# Side-chain changes in an antibody Fv against a Pedobacter DUF2147 protein

The target is a DUF2147 domain-containing protein from an unclassified Pedobacter.

Target sequence: MKAFVICFIILTTSTYSAFSQKEDAILGKWISSRETEKIEIYKKDNKFFGKLIWLKDSVDNDQKPLKDIHNPDGSLKGRSLIGIDILKNLSYGRRNIWRGGTSYDTKSGRSYNCQVALPDSSSLNVRKFFGLAIMGRTENWKRLSD

Starting Fv, with heavy and light chains each numbered sequentially: VH: QVQLQESGPGLVKPSETLSLTCTVSGGSISSGNSLWGWIRQPPGKGLEWIGSIYRSGTTFYNPSLKSRVTISVDTSKNQFSLKMNSMTAADTAVYYCARQEVFTVGGPDSEDTLGFDYWGQGTLVTVSS VL: QSALTQPPSVSGAPGQRVAISCTGSSANSLELYPVHWYQQLPRTAPKLLIYGDSNRPSGVPDRFSGSQSGTSASLVITGLQPEDEADYFCQSYDPFTNTSVFGTGTKVTVL

Predicted structure:
Amino acid sequence: MKAFVICFIILTTSTYSAFSQKEDAILGKWISSRETEKIEIYKKDNKFFGKLIWLKDSVDNDQKPLKDIHNPDGSLKGRSLIGIDILKNLSYGRRNIWRGGTSYDTKSGRSYNCQVALPDSSSLNVRKFFGLAIMGRTENWKRLSD
Amino acid sequence: QVQLQESGPGLVKPSETLSLTCTVSGGSISSGNSLWGWIRQPPGKGLEWIGSIYRSGTTFYNPSLKSRVTISVDTSKNQFSLKMNSMTAADTAVYYCARQEVFTVGGPDSEDTLGFDYWGQGTLVTVSS
Amino acid sequence: QSALTQPPSVSGAPGQRVAISCTGSSANSLELYPVHWYQQLPRTAPKLLIYGDSNRPSGVPDRFSGSQSGTSASLVITGLQPEDEADYFCQSYDPFTNTSVFGTGTKVTVL
């Protein structure tokens, strides 16, 4: 009698844990379609971020690491590009779209509103826009196998 | 109420360019966030979106038609236009202009979508020698 | 070209219920974006009937309803009337490609 109650409680807690994993599908490492950048998408405080982990051209003409020289915040211009978050504050929502985030373009120093979708398990569509998403531009990224 | 009216020739010879104009009344192309679209319907068949234009002149086209379509806007006349090159018999259809309105769906995690809330009467364009 | 498939026809007697499906295609069989529905009466322009899956514009009777579940959307007509005999089209907008796609269309016949 008592053993069946324990097994039932364990089984019910297991099923609840599995239900919450859909939002985590964008986690991992991705490469841009032009193969010039790699990011790692990670989760923090129930939001999703994309850290720049690799650049094809990681150094300037003097063989020094590229810096965030176009950042509008002068106190940030001296930081290395590798390691910064270029995607920030994405929230999982309806239709398997992550919304409400921003994307930082290191070449222009501009930040865009951002939405992200997975058309399949290995492809990531990153939509960058001002104002309405319908006026934006989509970039496709490919998942990297570790 | 927003009203749209198509104008242009009803007959086009093969290989020639279709040119249609849509005149908007009861609303302004230069204000708001609506787009302005062209849709066609071959006789007895379904609807095909051709393309849409925003007040800035930014255009979006059906990929299957993009190579031969140009949509333009003249905000001072409250008009937008369609040009379609290299017309063939397969392009015979009723051509509609329509307002493509932005709808926001849902609550705090809302999303924007586009739908066509006002349509012109349509104009039949026949491609024949 | 449409990536949204609808049955070619449905029929019902006056007062009955009919349903029209709108289903995404293979490569685009992911969860549908919001679906809009249009009614096209004979020899007239289409009219927006439902927007954003389930919202009725002012003036559309409440016997028309819409819903979406996964890769499929549905338009339901209850209390079917002779004037509901028309063609019905679904439409979606892909915000990642800026493309609008109409469904293949459904003729509703009132018997």

All structures and binding outcomes here are computational predictions, and none has been measured.

## Trial 1: light L30I

As a result of light L30I, predicted affinity holds. In the starting design, our first reference, this CDR-L1 leucine rests against target P119. Isoleucine keeps the same size and hydrophobicity but branches closer to the backbone. The variant cannot be placed on the target with confidence, so we cannot say whether the contact survives. The reference keeps its leucine.

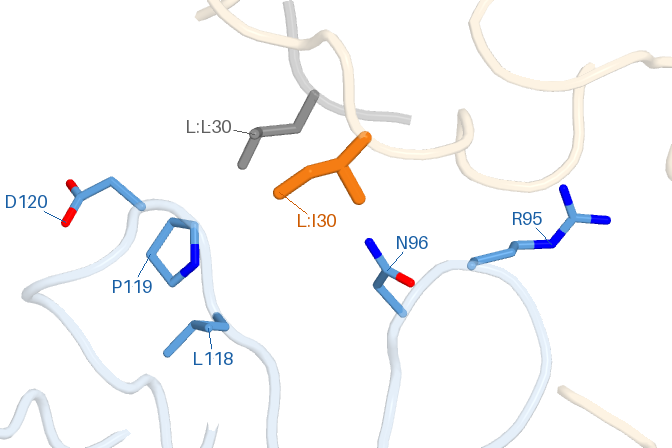
Light L30I near target R95, N96, L118, P119 and D120, with the old side chain in gray, the new one in orange and target residues in blue. Only one of the repeated predictions is pictured each time, with dashes for its possible hydrogen bonds; the discussion ignores those that don't recur across predictions.

## Trial 2: light P95L

If light P95L were made, binding to the target would probably be greatly improved. The CDR-L3 proline contributes a backbone hydrogen bond to target R127. Leucine keeps that bond and also lays its side chain against target R127, A133 and I134. The binder shifts its pose, and heavy D109 comes into contact with target R94.

Target A133 and I134 offer a nonpolar patch on a helix, and the stem of an arginine is also a good packing surface. Leucine plausibly covers an area that the compact proline ring cannot reach. Light P95L is carried forward in the new reference.

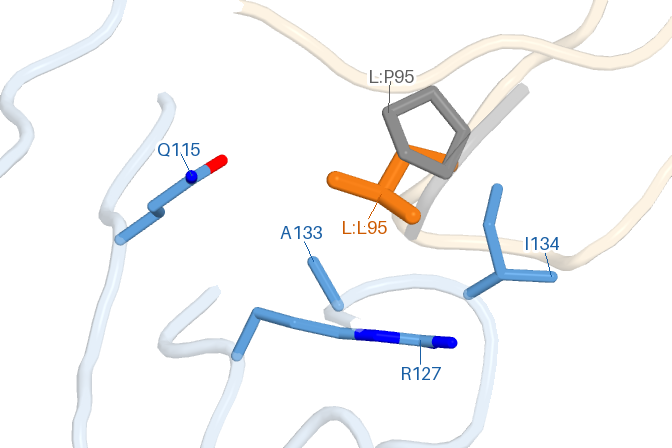
Light P95L with target Q115, R127, A133 and I134.

## Trial 3: light Y33N

Within the binder, the light Y33N change sharply decreases predicted affinity for the target. This CDR-L1 tyrosine lies against target I97 in the starting design, but in the current reference it only grazes target R95, and asparagine does the same.

These contacts do not explain so large a loss. One possibility is that the aromatic ring supports the neighboring loops in a way that a small amide cannot. The tyrosine stays.

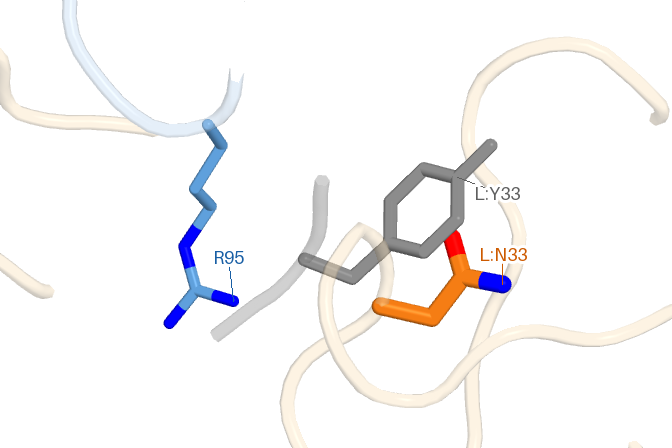
Light Y33N beside target R95.

## Trial 4: light F96H

The light F96H variant shows greatly reduced binding in the prediction. In the reference, this CDR-L3 phenylalanine nestles among target I97, Q115, V116, A117, N125, R127 and T138, all on strands, and forms a backbone hydrogen bond to target T138. The histidine variant yields no reliable pose, so its contacts are unknown.

Histidine is aromatic too, but it is smaller and more polar, and its ring nitrogens need hydrogen-bond partners when buried. We can infer that this site prefers a nonpolar ring. The reference is unchanged.

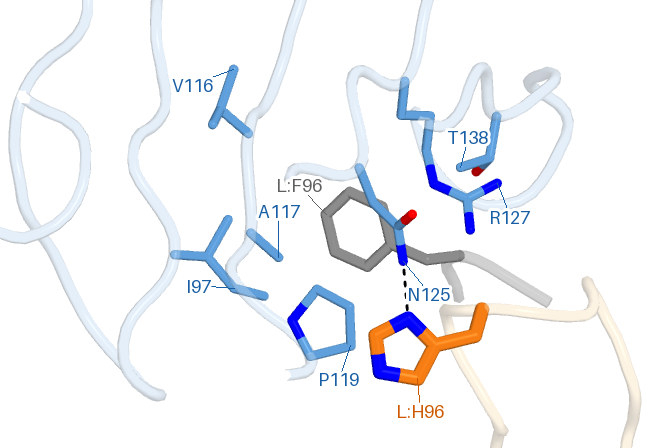
Light F96H with target I97, V116, A117, P119, N125, R127 and T138.

## Trial 5: light L32F

The light L32F change is predicted to hurt binding. Leucine at this CDR-L1 position makes only glancing contact with target R95, and the larger phenylalanine gets no more out of it. Elsewhere, heavy D109 loses its contact with target R94.

The ring therefore adds bulk without adding interface. It may disturb the way the loop sits, although the local contacts do not establish a cause. Leucine is retained.

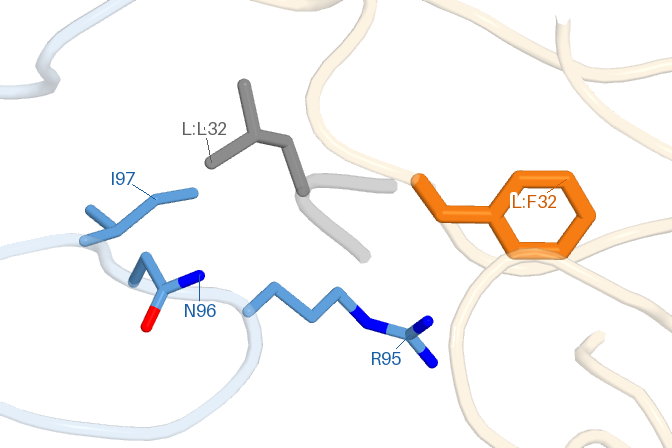
Light L32F near target R95, N96 and I97.

## Trial 6: heavy E111Y

Against the target, the heavy E111Y variant is predicted to perform worse than the reference. The CDR-H3 glutamate forms salt bridges with target R94, R95 and R99, and its side chain also lies along the last two. Tyrosine keeps only the packing against target R99. The pose shifts, and heavy D109 no longer meets target R94.

A cluster of arginines is a natural partner for a carboxylate. An aromatic ring can lie against an arginine but cannot balance its charge, which probably accounts for the loss. The glutamate remains.

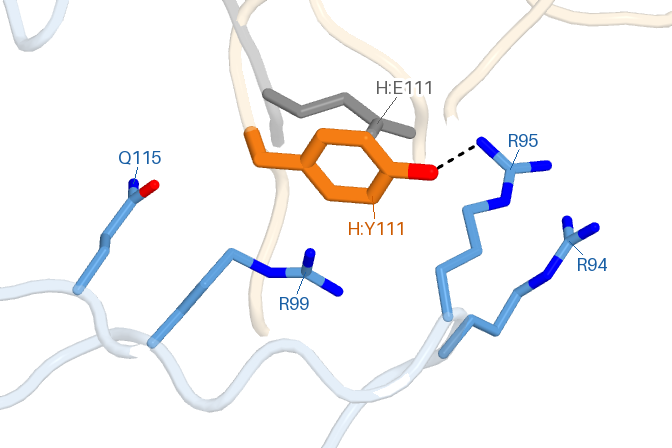
Heavy E111Y with target R94, R95, R99 and Q115.

## Trial 7: heavy F60R

As a result of heavy F60R, predicted affinity increases. The CDR-H2 phenylalanine has no consistent contact with the target, whereas arginine reaches the backbone of target I134 and hydrogen-bonds to it. Light N98 gives up its own hydrogen bond to that backbone, and the contact between heavy D109 and target R94 disappears.

The new arginine also sits close to target R127, where like charges should repel. A reasonable inference is that this long hydrogen-bond donor serves the backbone well enough to outweigh the costs, though the contacts alone would not make that obvious. Heavy F60R joins light P95L in the reference.

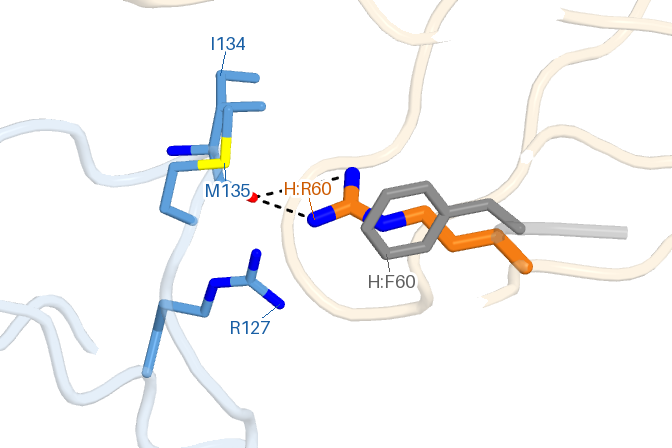
Heavy F60R with target R127, I134 and M135.

## Trial 8: heavy D109F

If heavy D109F were made, binding would probably be about the same. In the current reference this CDR-H3 aspartate just brushes target R99. Phenylalanine instead settles against target G93, where the lack of a side chain leaves the strand accessible to a flat ring.

Meanwhile, heavy E111 loses its salt bridge with target R94. The new packing and the lost charge pair may roughly cancel. The change is not carried forward.

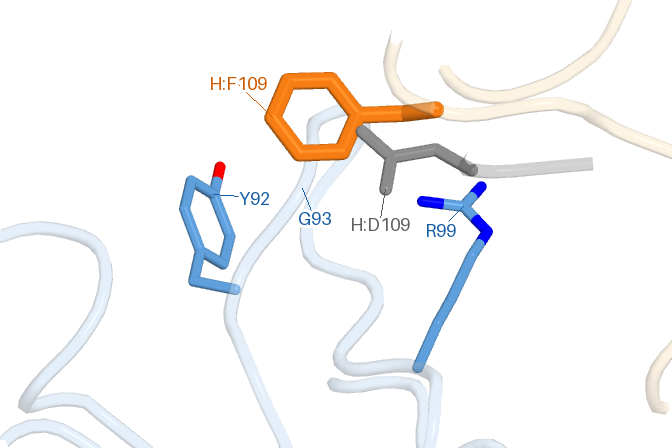
Heavy D109F, with the old binder laid onto the new pose, near target Y92, G93 and R99.

## Trial 9: light L30G

Within the binder, the light L30G change does not appreciably alter predicted affinity. The leucine now lies against target K22, and glycine, having no side chain, makes no lasting contact. Light E31 also loses a hydrogen bond to the backbone of target R95, and light Q68 loses its hydrogen bond to the same residue.

Since both isoleucine and glycine are tolerated, the side chain at light position 30 seems to contribute little. A contact seen in a model need not be one that binding depends on. The reference stays as it is.

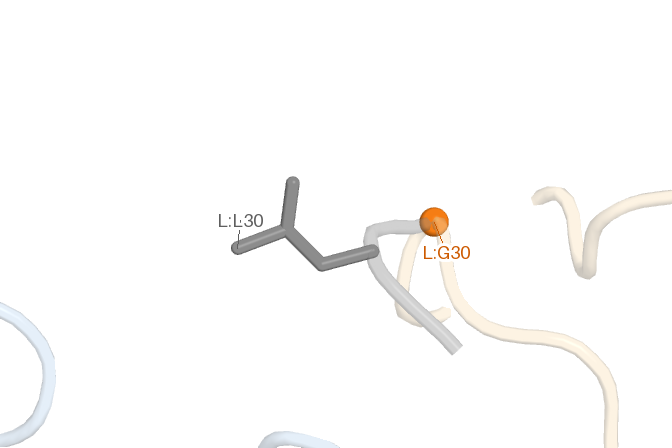
Light L30G, with the old binder laid onto the new pose and no target residue close enough to be drawn.

## Trial 10: light L95Q

The light L95Q variant shows much weaker predicted binding. Glutamine preserves the backbone hydrogen bond to target R127 but loses the packing that leucine makes against target R127, A133 and I134.

Compare the residues seen at this position. Proline, leucine and glutamine all make the backbone bond, yet only leucine covers the nonpolar patch, and it is strongly favored over both. Glutamine has enough length but ends in a polar amide, so the benefit appears to come from hydrophobic contact. Leucine is kept.

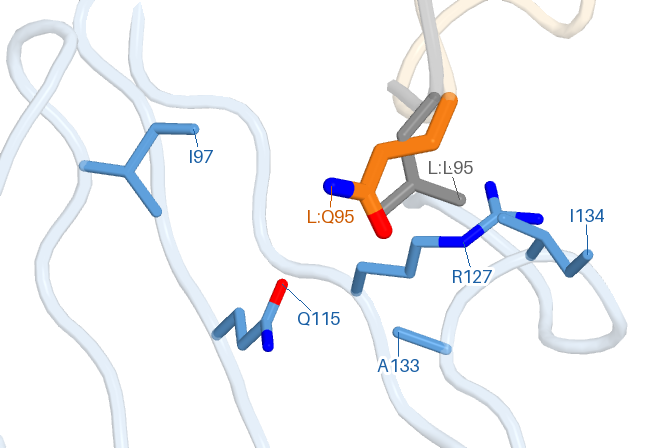
Light L95Q with target I97, Q115, R127, A133 and I134.

## Trial 11: heavy G106R

The heavy G106R change is predicted to help binding. The CDR-H3 glycine has no stable contact with the target, and the arginine merely skims target R94.

So slight a contact, between like charges, does not explain the gain. Replacing glycine restricts backbone freedom and might steady the loop, but that is conjecture. Heavy G106R is carried forward alongside light P95L and heavy F60R.

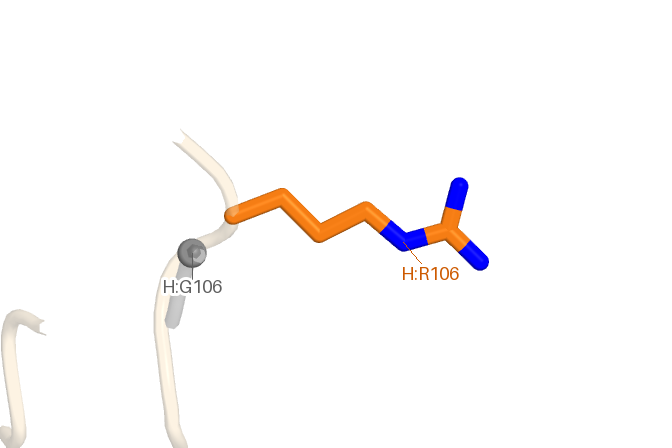
Heavy G106R, with no target residue close enough to be drawn.

## Trial 12: heavy L114I

Against the target, the heavy L114I variant is expected to bind less well than the reference. Both side chains at this CDR-H3 position sit against target I134, so the identity of the partner does not explain the difference.

Leucine and isoleucine are isomers, which points to shape. Branching next to the backbone may alter the fit against the target helix or the conformation of the loop. The reference retains leucine.

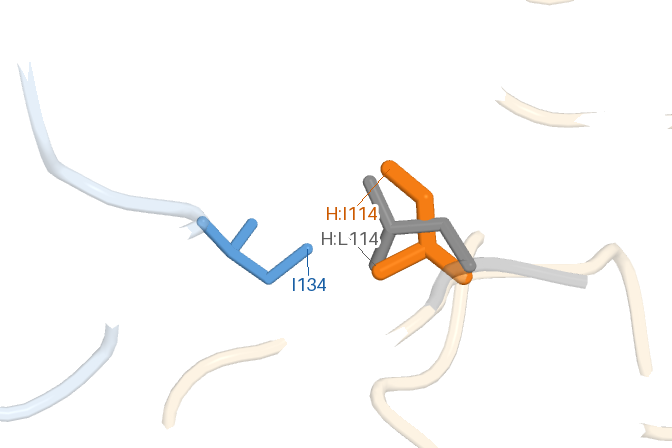
Heavy L114I against target I134.

## Trial 13: light F96Y

As a result of light F96Y, predicted affinity falls steeply. Tyrosine still meets target A117 and N125, but it loses the contacts that phenylalanine makes with target I97, Q115, V116, R127 and T138, along with the backbone hydrogen bond to target T138.

The only chemical difference is a hydroxyl group, which lengthens the side chain and is costly to bury without a partner. Taken with the histidine result, this suggests a snug site that accepts neither a smaller polar ring nor a longer one with a polar tip. Phenylalanine stays.

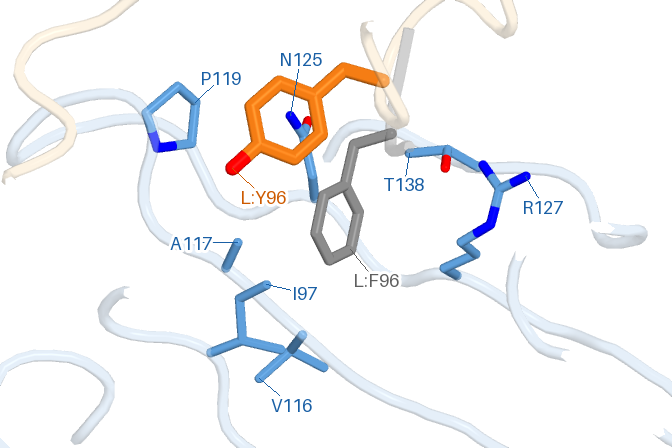
Light F96Y with target I97, V116, A117, P119, N125, R127 and T138.

## Trial 14: heavy V105I

If heavy V105I were made, binding would probably be little affected. The CDR-H3 valine is in marginal contact with target R94 and R95, and isoleucine is in marginal contact with target R94 alone. At the rim of the interface, the extra carbon apparently finds nothing to fill. The change is not kept.

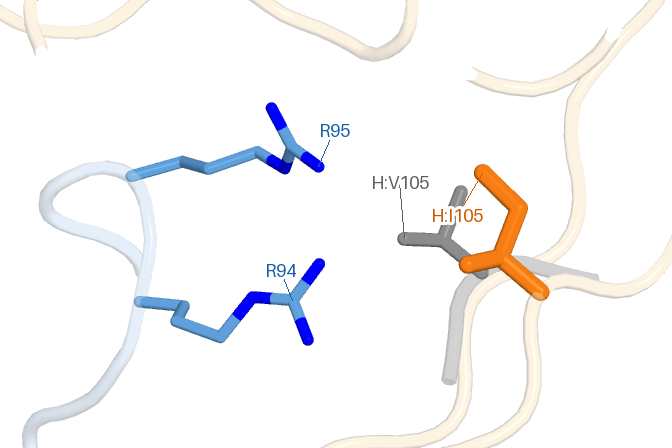
Heavy V105I near target R94 and R95.

## Trial 15: light L32Q

Within the binder, the light L32Q change lowers predicted affinity for the target. Glutamine lies more fully against target R95 than leucine does. Its neighbor, light E31, also gains a salt bridge with target K22 and a hydrogen bond to target N96.

The added contacts do not account for the decline. Since both an aromatic and a polar replacement fare worse here, leucine may matter mainly for the shape of CDR-L1. It remains in place.

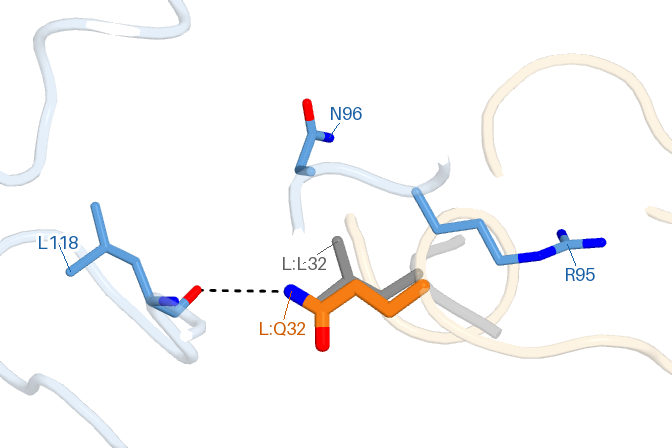
Light L32Q near target R95, N96 and L118.

## The resulting design

The best design overall carries light P95L, heavy F60R and heavy G106R. It is predicted to bind far better than the starting Fv, and its interface is modelled with confidence.

Final sequence: VH: QVQLQESGPGLVKPSETLSLTCTVSGGSISSGNSLWGWIRQPPGKGLEWIGSIYRSGTTRYNPSLKSRVTISVDTSKNQFSLKMNSMTAADTAVYYCARQEVFTVRGPDSEDTLGFDYWGQGTLVTVSS VL: QSALTQPPSVSGAPGQRVAISCTGSSANSLELYPVHWYQQLPRTAPKLLIYGDSNRPSGVPDRFSGSQSGTSASLVITGLQPEDEADYFCQSYDLFTNTSVFGTGTKVTVL

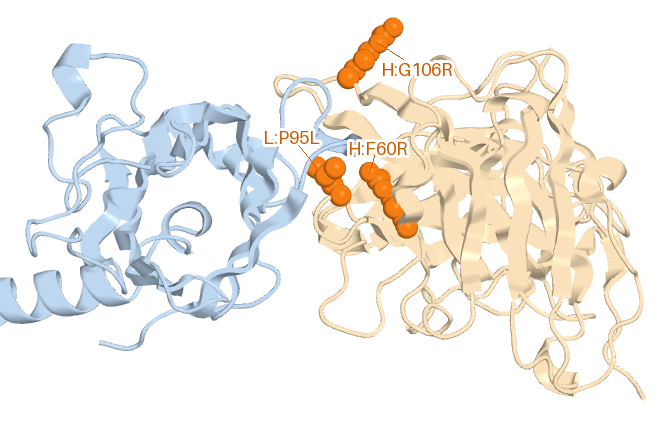
The whole final complex, with the target in pale blue, the binder in pale orange and the side chains that differ from the start as orange spheres.

## What this target wants from a binder

The predictions favor a nonpolar core built on CDR-L3. Phenylalanine at light 96 fits the strand surface around target I97, A117 and R127, while leucine at light 95 covers target R127, A133 and I134. Beside them, leucine is preferred to isoleucine at heavy 114, and arginine at heavy 60 supplies a hydrogen bond to the backbone of target I134.

At target R94, R95 and R99, the predictions favor negative charge, particularly glutamate at heavy 111. Light D53 and heavy D109 also form salt bridges with this cluster in the final model, although the former was never varied and the latter tolerated phenylalanine.

Leucine at light 32, tyrosine at light 33 and arginine at heavy 106 are favored for reasons their contacts leave unclear. Light 30 and heavy 105 accept the replacements tried. The changes the predictions most strongly advise against are polar groups at light 95 or 96 and the swap of the light 33 ring for a small amide, followed by loss of the charge at heavy 111 and the replacements tried at light 32 and heavy 114.